The target was an (S)-ureidoglycine aminohydrolase cupin domain-containing protein from Pseudomonadota, possibly a single domain of it.

Target sequence: MSARYVKPLSTDGVLAGVAGGTPQEILLSGSGSTVTWPFLSAANGSVSCGIWESAPFSKFKTHPDEMEFCYVIEGTVKLTDKAGNCSTFQAGDAFIVEPGFDGIWESVTAVRKYFVIAKCEPAA

The site spanned several strands, their neighboring loops and a short helix. The binder was an antibody Fv.

Starting design: VH: QVQLVQSGAEVKKPGSSVKVSCKASGYNFTYAVTHWVRQAPGQGLEWIGYIFPLLGRLEYNQKFKDKATITADESTNTAYMELSSLRSEDTAVYYCARLDERSSYWGQGTLVTVSS VL: DIQMTQSPSTLSASVGDRVTITCSASSSVYDLHWYQQKPGKAPKLLIYTVWFLSSGVPARFSGSGSGTEFTLTISSLQPDDFATYYCHQSVSKPSTFGQGTKVEVK

The heavy chain faced target E25 in the helix and the stretch from K59 to E66, while the light chain covered the area around target G20, P38 and N44. Binder residues are labeled heavy or light, and numbering is sequential along each chain. All structures and binding outcomes were computed, and none was tested experimentally.

## Design 1: heavy R57Y

The predicted binding outlook for heavy R57Y was strongly negative compared with the start. This CDR-H2 arginine had hydrogen-bonded to the backbone of target Q24, E25 and L27. With tyrosine, the complex could not be modeled reliably. A rigid ring with a lone hydroxyl probably could not replace arginine's flexible array of donors.

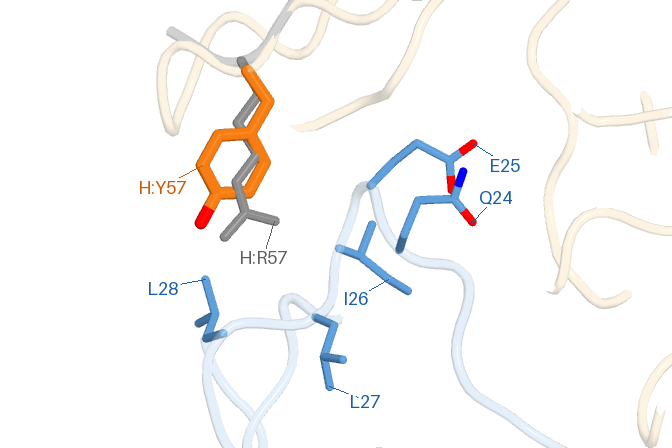
Heavy R57Y is laid onto the earlier pose near target Q24, E25 and L27, with the old side chain gray, the new one orange and target residues blue. Each close-up shows one of several predicted models, with close polar atoms joined by dashes; the discussion ignores those that don't recur across predictions.

## Design 2: light S90N

Light S90N appeared to have little effect on predicted binding. The CDR-L3 serine had only grazed target P23 and Q24. Asparagine hydrogen-bonded to target Q24 and E25, and the light K93 backbone also bonded to Q24, but heavy R57 lost its bond to that residue's backbone. Gains and losses may have canceled, and the swap was not kept.

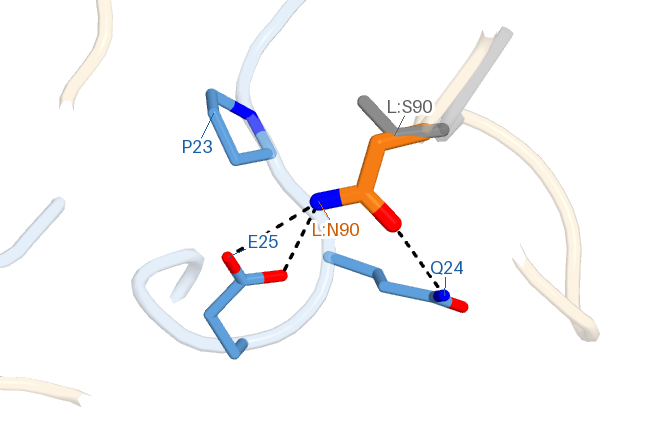
Light S90N is shown with target P23, Q24 and E25.

## Design 3: heavy F52I

In this binder, heavy F52I sharply reduced predicted binding. The CDR-H2 phenylalanine had rested against target F60, and the isoleucine variant found no dependable placement. A shorter, branched side chain was probably a poor substitute for contact between aromatic rings.

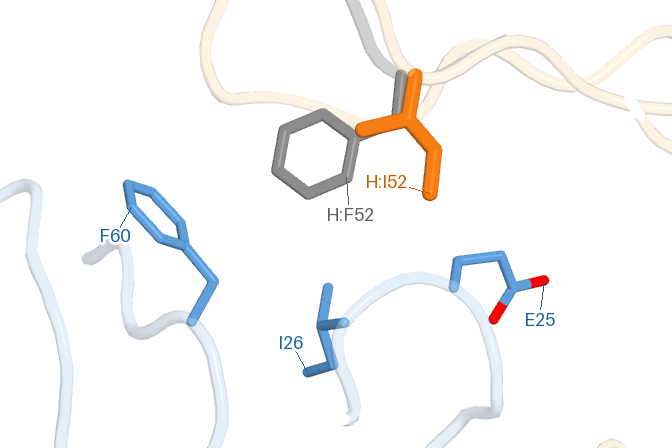
Heavy F52I is laid onto the earlier pose beside target E25, I26 and F60.

## Design 4: light F52Y

Against this target, light F52Y was predicted to be highly unfavorable. This CDR-L2 ring had lain against target T36 and P38, and adding a hydroxyl left the binding geometry uncertain. That strand surface may have offered the polar group neither room nor a partner.

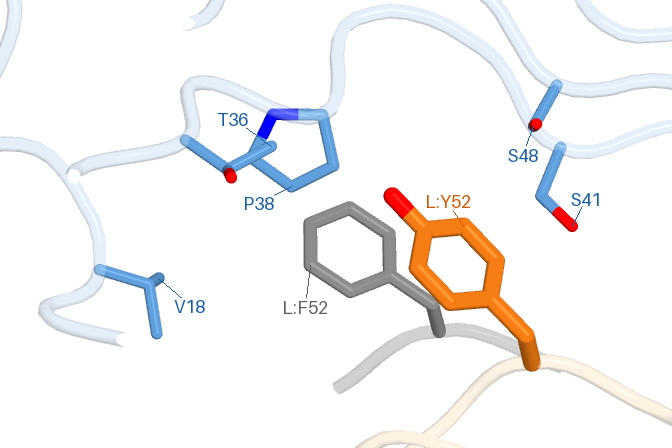
Light F52Y is shown with target V18, T36, P38, S41 and S48.

## Design 5: heavy R98F

For heavy R98F, the computed outlook was about neutral. The CDR-H3 arginine had hydrogen-bonded to target T62 and leaned on P64. Phenylalanine gave up the bond but sat against both residues. Elsewhere, heavy Y27 met target P64, and heavy N28 touched and hydrogen-bonded to target D102. These contacts may have offset the loss, but the start remained the running best.

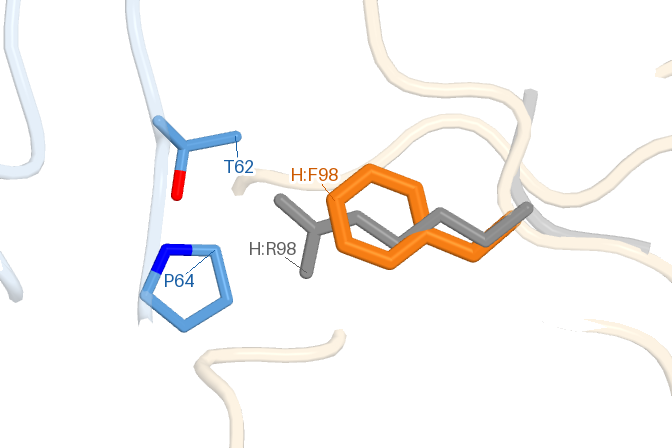
Heavy R98F is shown with target T62 and P64.

## Design 6: heavy V33D

Heavy V33D appeared to impair modeled binding severely. The CDR-H1 valine had touched target E25, and aspartate yielded no trustworthy complex. Repulsion between neighboring carboxylates was the likely cause.

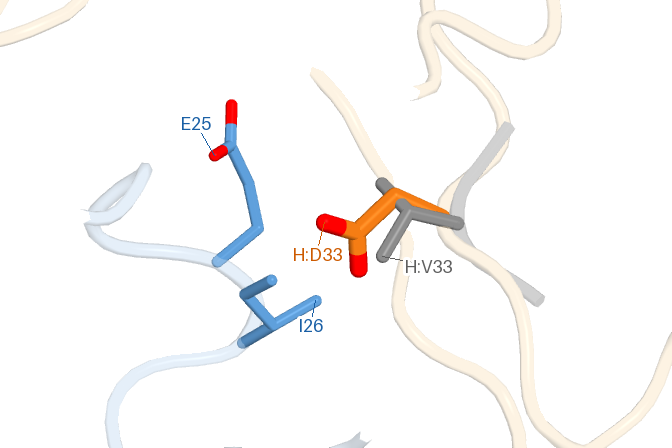
Heavy V33D is laid onto the earlier pose beside target E25 and I26.

## Design 7: heavy V33I, heavy R57K, light S92Q

Together, heavy V33I, heavy R57K and light S92Q greatly reduced predicted binding. Heavy V33 had contacted target E25, heavy R57 had bonded to the backbone around it, and light S92 in CDR-L3 had brushed target Q24. The new contacts could not be established. Extra bulk from isoleucine or lysine's more limited hydrogen bonding may have mattered, but no swap was isolated.

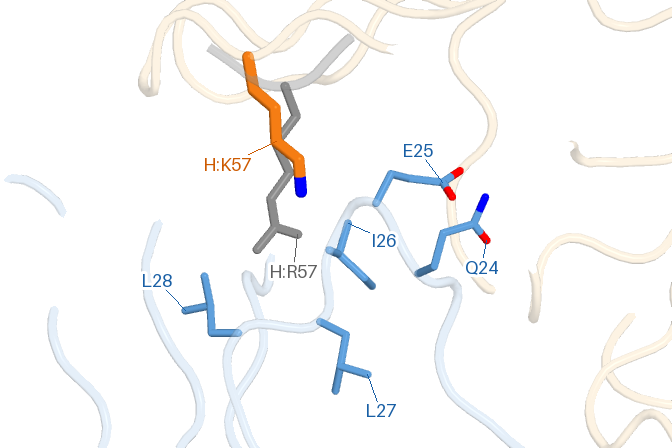
Heavy R57K is shown with target Q24 through L28.

## Design 8: heavy Y50Q

Heavy Y50Q was computed to be very unfavorable for binding. The CDR-H2 tyrosine had lain against target E25, and the glutamine variant had no well-defined position on the target. Glutamine probably gave up the ring's broad surface without adding a strong attraction to the glutamate.

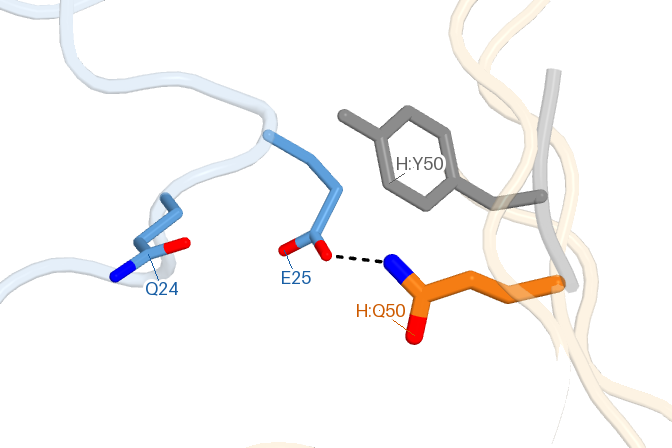
Heavy Y50Q is shown with target Q24 and E25.

## Design 9: light S54G

The predicted outlook for light S54G was positive, and it replaced the start as the running best. Serine and glycine alike only skimmed target N44 and G45, so direct contact did not explain the gain. Nearby, light Y48 gained a hydrogen bond to target S48 and light W51 settled against target L40 and S41, while light S55 lost its bond to target S46. Glycine's backbone freedom may have let CDR-L2 fit the strands more closely.

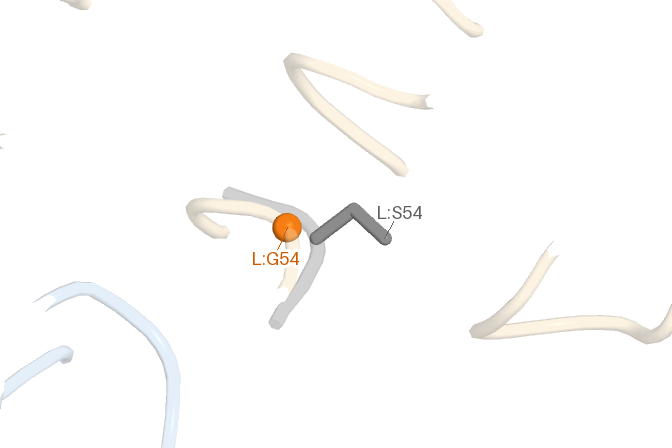
Light S54G is shown with no target residue close enough to be drawn.

## Design 10: heavy Y50K, light Y30V, light S92D

Heavy Y50K, light Y30V and light S92D appeared to improve predicted binding, and all three joined light S54G in the running best. Heavy K50 kept the tyrosine's contact with target E25 and added a salt bridge to it. Light V30 in CDR-L1 lay against target A19 and G20, as tyrosine had, and light position 92 made no consistent contact before or after.

Heavy N28 gained a hydrogen bond to target D102, and heavy F52 reached target E25 and I26. In exchange, heavy H35 left target E25, heavy E101 left target I26, and heavy R57 lost its bond to the target L27 backbone. The salt bridge, which neutral glutamine could not have made, was a plausible contributor, but the credit belonged to the combination.

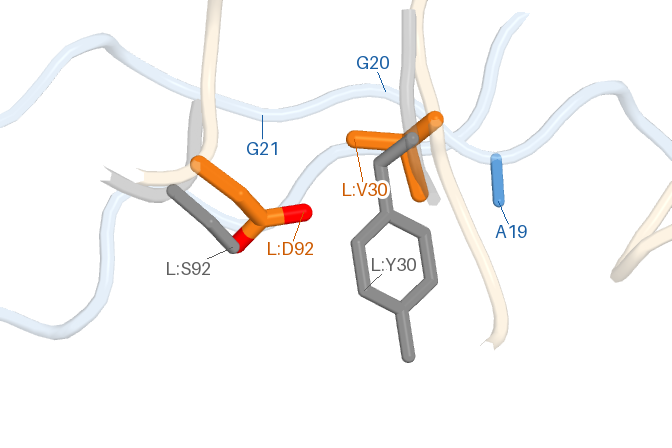
Light Y30V and light S92D are shown with target A19, G20 and G21.

## Design 11: light V30T

In this background, light V30T reduced predicted binding. Valine had sat against target A19 and G20, whereas threonine made only glancing contact with them and G21. Light D31 lost its hydrogen bond to the target G21 backbone, and light F52 lost contact with target F115. Heavy R57 regained its bond to target L27 and heavy Y105 bonded to target K119, apparently without compensating. Trading a methyl for a hydroxyl probably loosened the fit of CDR-L1.

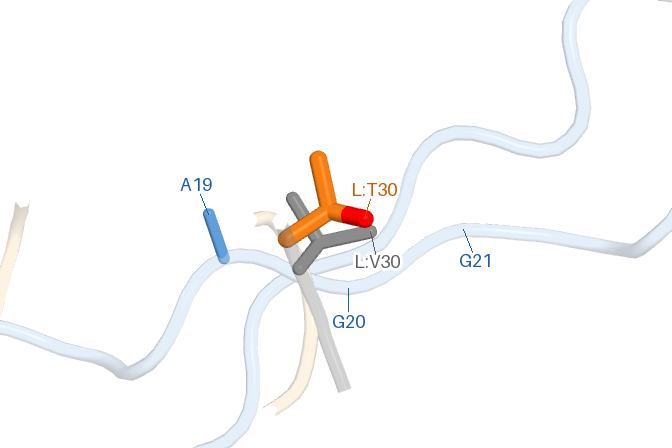
Light V30T is shown with target A19, G20 and G21.

## Design 12: heavy F52L, heavy R102L, light G54H

The combination of heavy F52L, heavy R102L and light G54H was predicted to be strongly unfavorable. Heavy F52 had contacted target E25, I26 and F60. Heavy R102 in CDR-H3, though near the like charge of target K61, had formed a salt bridge with target E66 and touched I117. Light G54 had scarcely reached target N44 and G45. No reliable complex emerged, and the losses of a ring, a charge and glycine's flexibility could not be weighed separately.

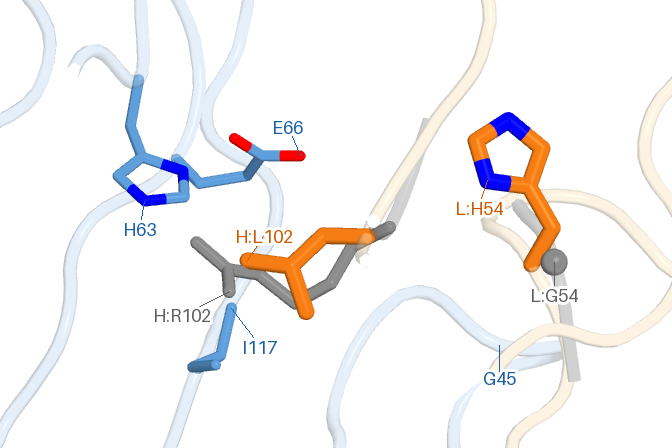
Heavy R102L and light G54H are shown with target G45, H63, E66 and I117.

## Design 13: heavy Y27V

The modeled binding outlook for heavy Y27V was very negative. In the running best, this CDR-H1 tyrosine lay against target P64, and with valine the Fv's placement became uncertain. Aromatic rings pair well with proline, and valine may have been too short to reach it or to support the loop.

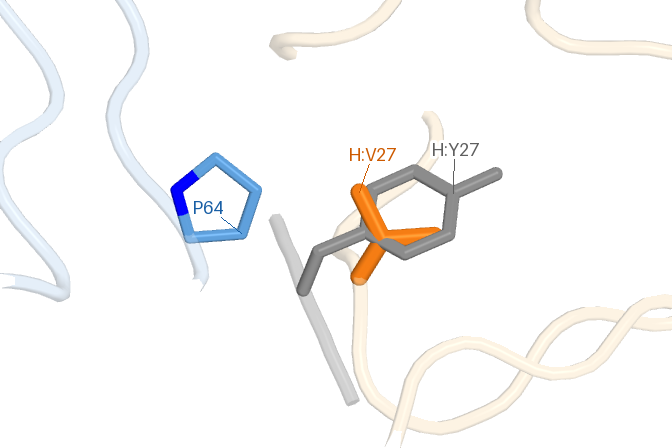
Heavy Y27V is shown with target P64.

## Design 14: light V30K

Light V30K appeared to improve computed binding and was carried into the running best. Lysine preserved valine's contact with target A19 and G20 and added a hydrogen bond to target S33, while light T49 came against target V18. The lysine's hydrocarbon stem probably did valine's job, leaving its amine to reach a polar partner farther away.

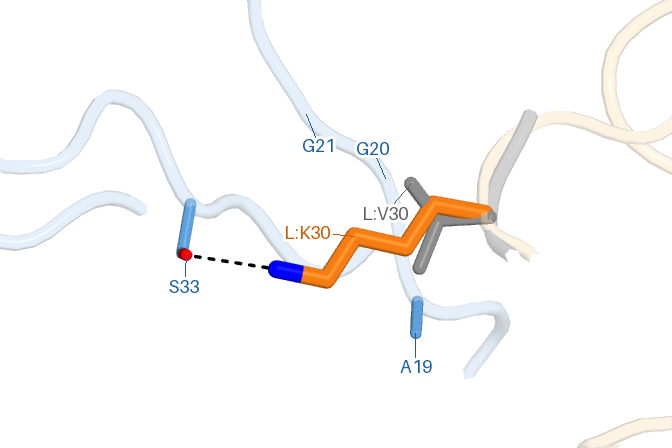
Light V30K is shown with target A19, G20, G21 and S33.

## Design 15: light F52N

In this binder, light F52N cut predicted binding steeply. The phenylalanine had nestled among target T36, P38, S48 and F115, and the asparagine variant gave no credible arrangement. A small polar amide presumably could not fill this partly hydrophobic patch.

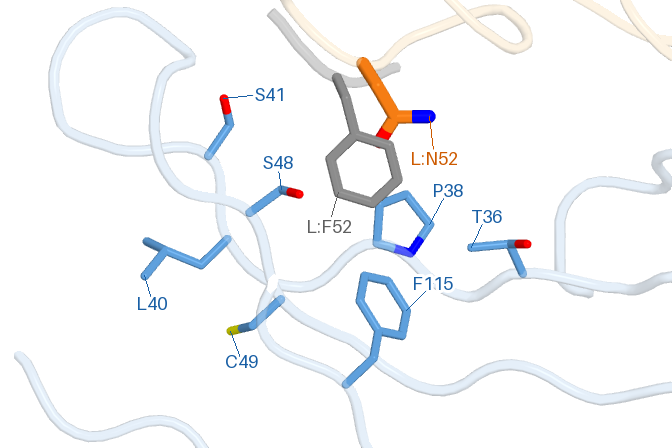
Light F52N is shown with target residues including T36, P38, S48 and F115.

## Design 16: light K30N

Against this target, light K30N was predicted to be unfavorable, so lysine stayed. Asparagine still touched target A19 and G20 but lacked the bond to S33. Light D31 lost its contact with target G20 and its bond to the G21 backbone. Heavy V33 also left target E25, although heavy Y31 gained target T62. As with threonine, a short polar side chain seemed to unsettle neighboring light D31.

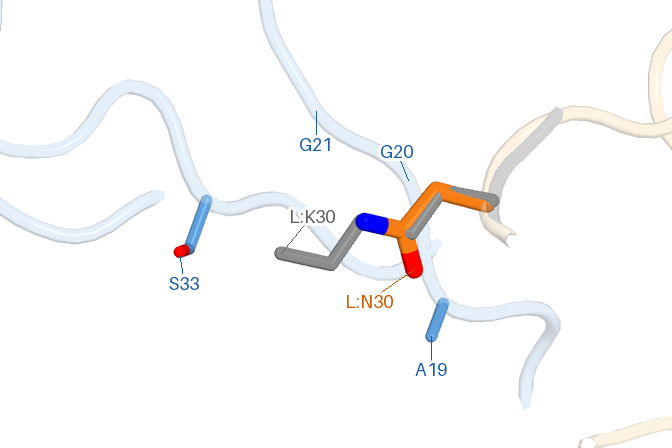
Light K30N is shown with target A19, G20, G21 and S33.

## The overall best

Design 14 ranked highest, with predicted binding far better than that of the start and a confidently modeled interface. Relative to the start, it carried heavy Y50K, light Y30K, light S54G and light S92D.

Final design: VH: QVQLVQSGAEVKKPGSSVKVSCKASGYNFTYAVTHWVRQAPGQGLEWIGKIFPLLGRLEYNQKFKDKATITADESTNTAYMELSSLRSEDTAVYYCARLDERSSYWGQGTLVTVSS VL: DIQMTQSPSTLSASVGDRVTITCSASSSVKDLHWYQQKPGKAPKLLIYTVWFLGSGVPARFSGSGSGTEFTLTISSLQPDDFATYYCHQSVDKPSTFGQGTKVEVK

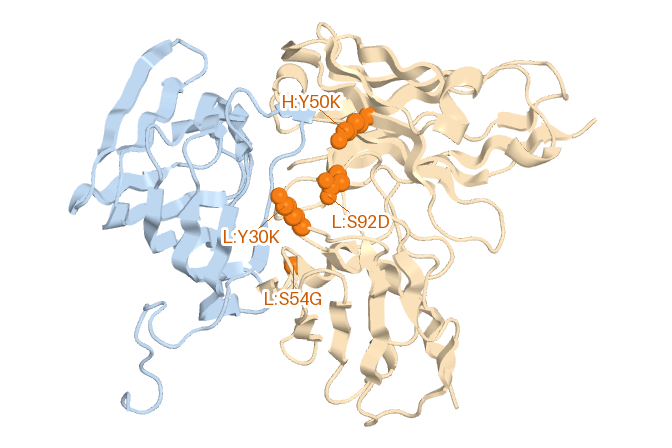
The whole final complex is shown with the target pale blue, the binder pale orange and the side chains that differ from the start as orange spheres.

## What the predictions favored

Around target E25, the predictions favored positive charge and hydrogen-bond donors: heavy R57 for the backbone and heavy K50 for the carboxylate, with small, nonpolar heavy V33 alongside. Heavy K50 and light D92, however, were only ever introduced as part of a group.

Aromatic rings appeared to carry much of the interface, with heavy F52 on target F60, heavy Y27 on target P64, and light F52 on target T36, P38 and F115. Light position 30 did best with lysine, whose stem lay along target A19 and G20 and whose tip reached S33, and light position 54 favored glycine over serine. Heavy E101 and heavy R102 supplied salt bridges to target K59 and E66, respectively, though neither was varied alone.

The predictions argued against an acid at heavy 33, glutamine at heavy 50, tyrosine at heavy 57 and short polar residues at light 30. They also disfavored shrinking any of those three aromatic side chains, or even adding a hydroxyl to light F52.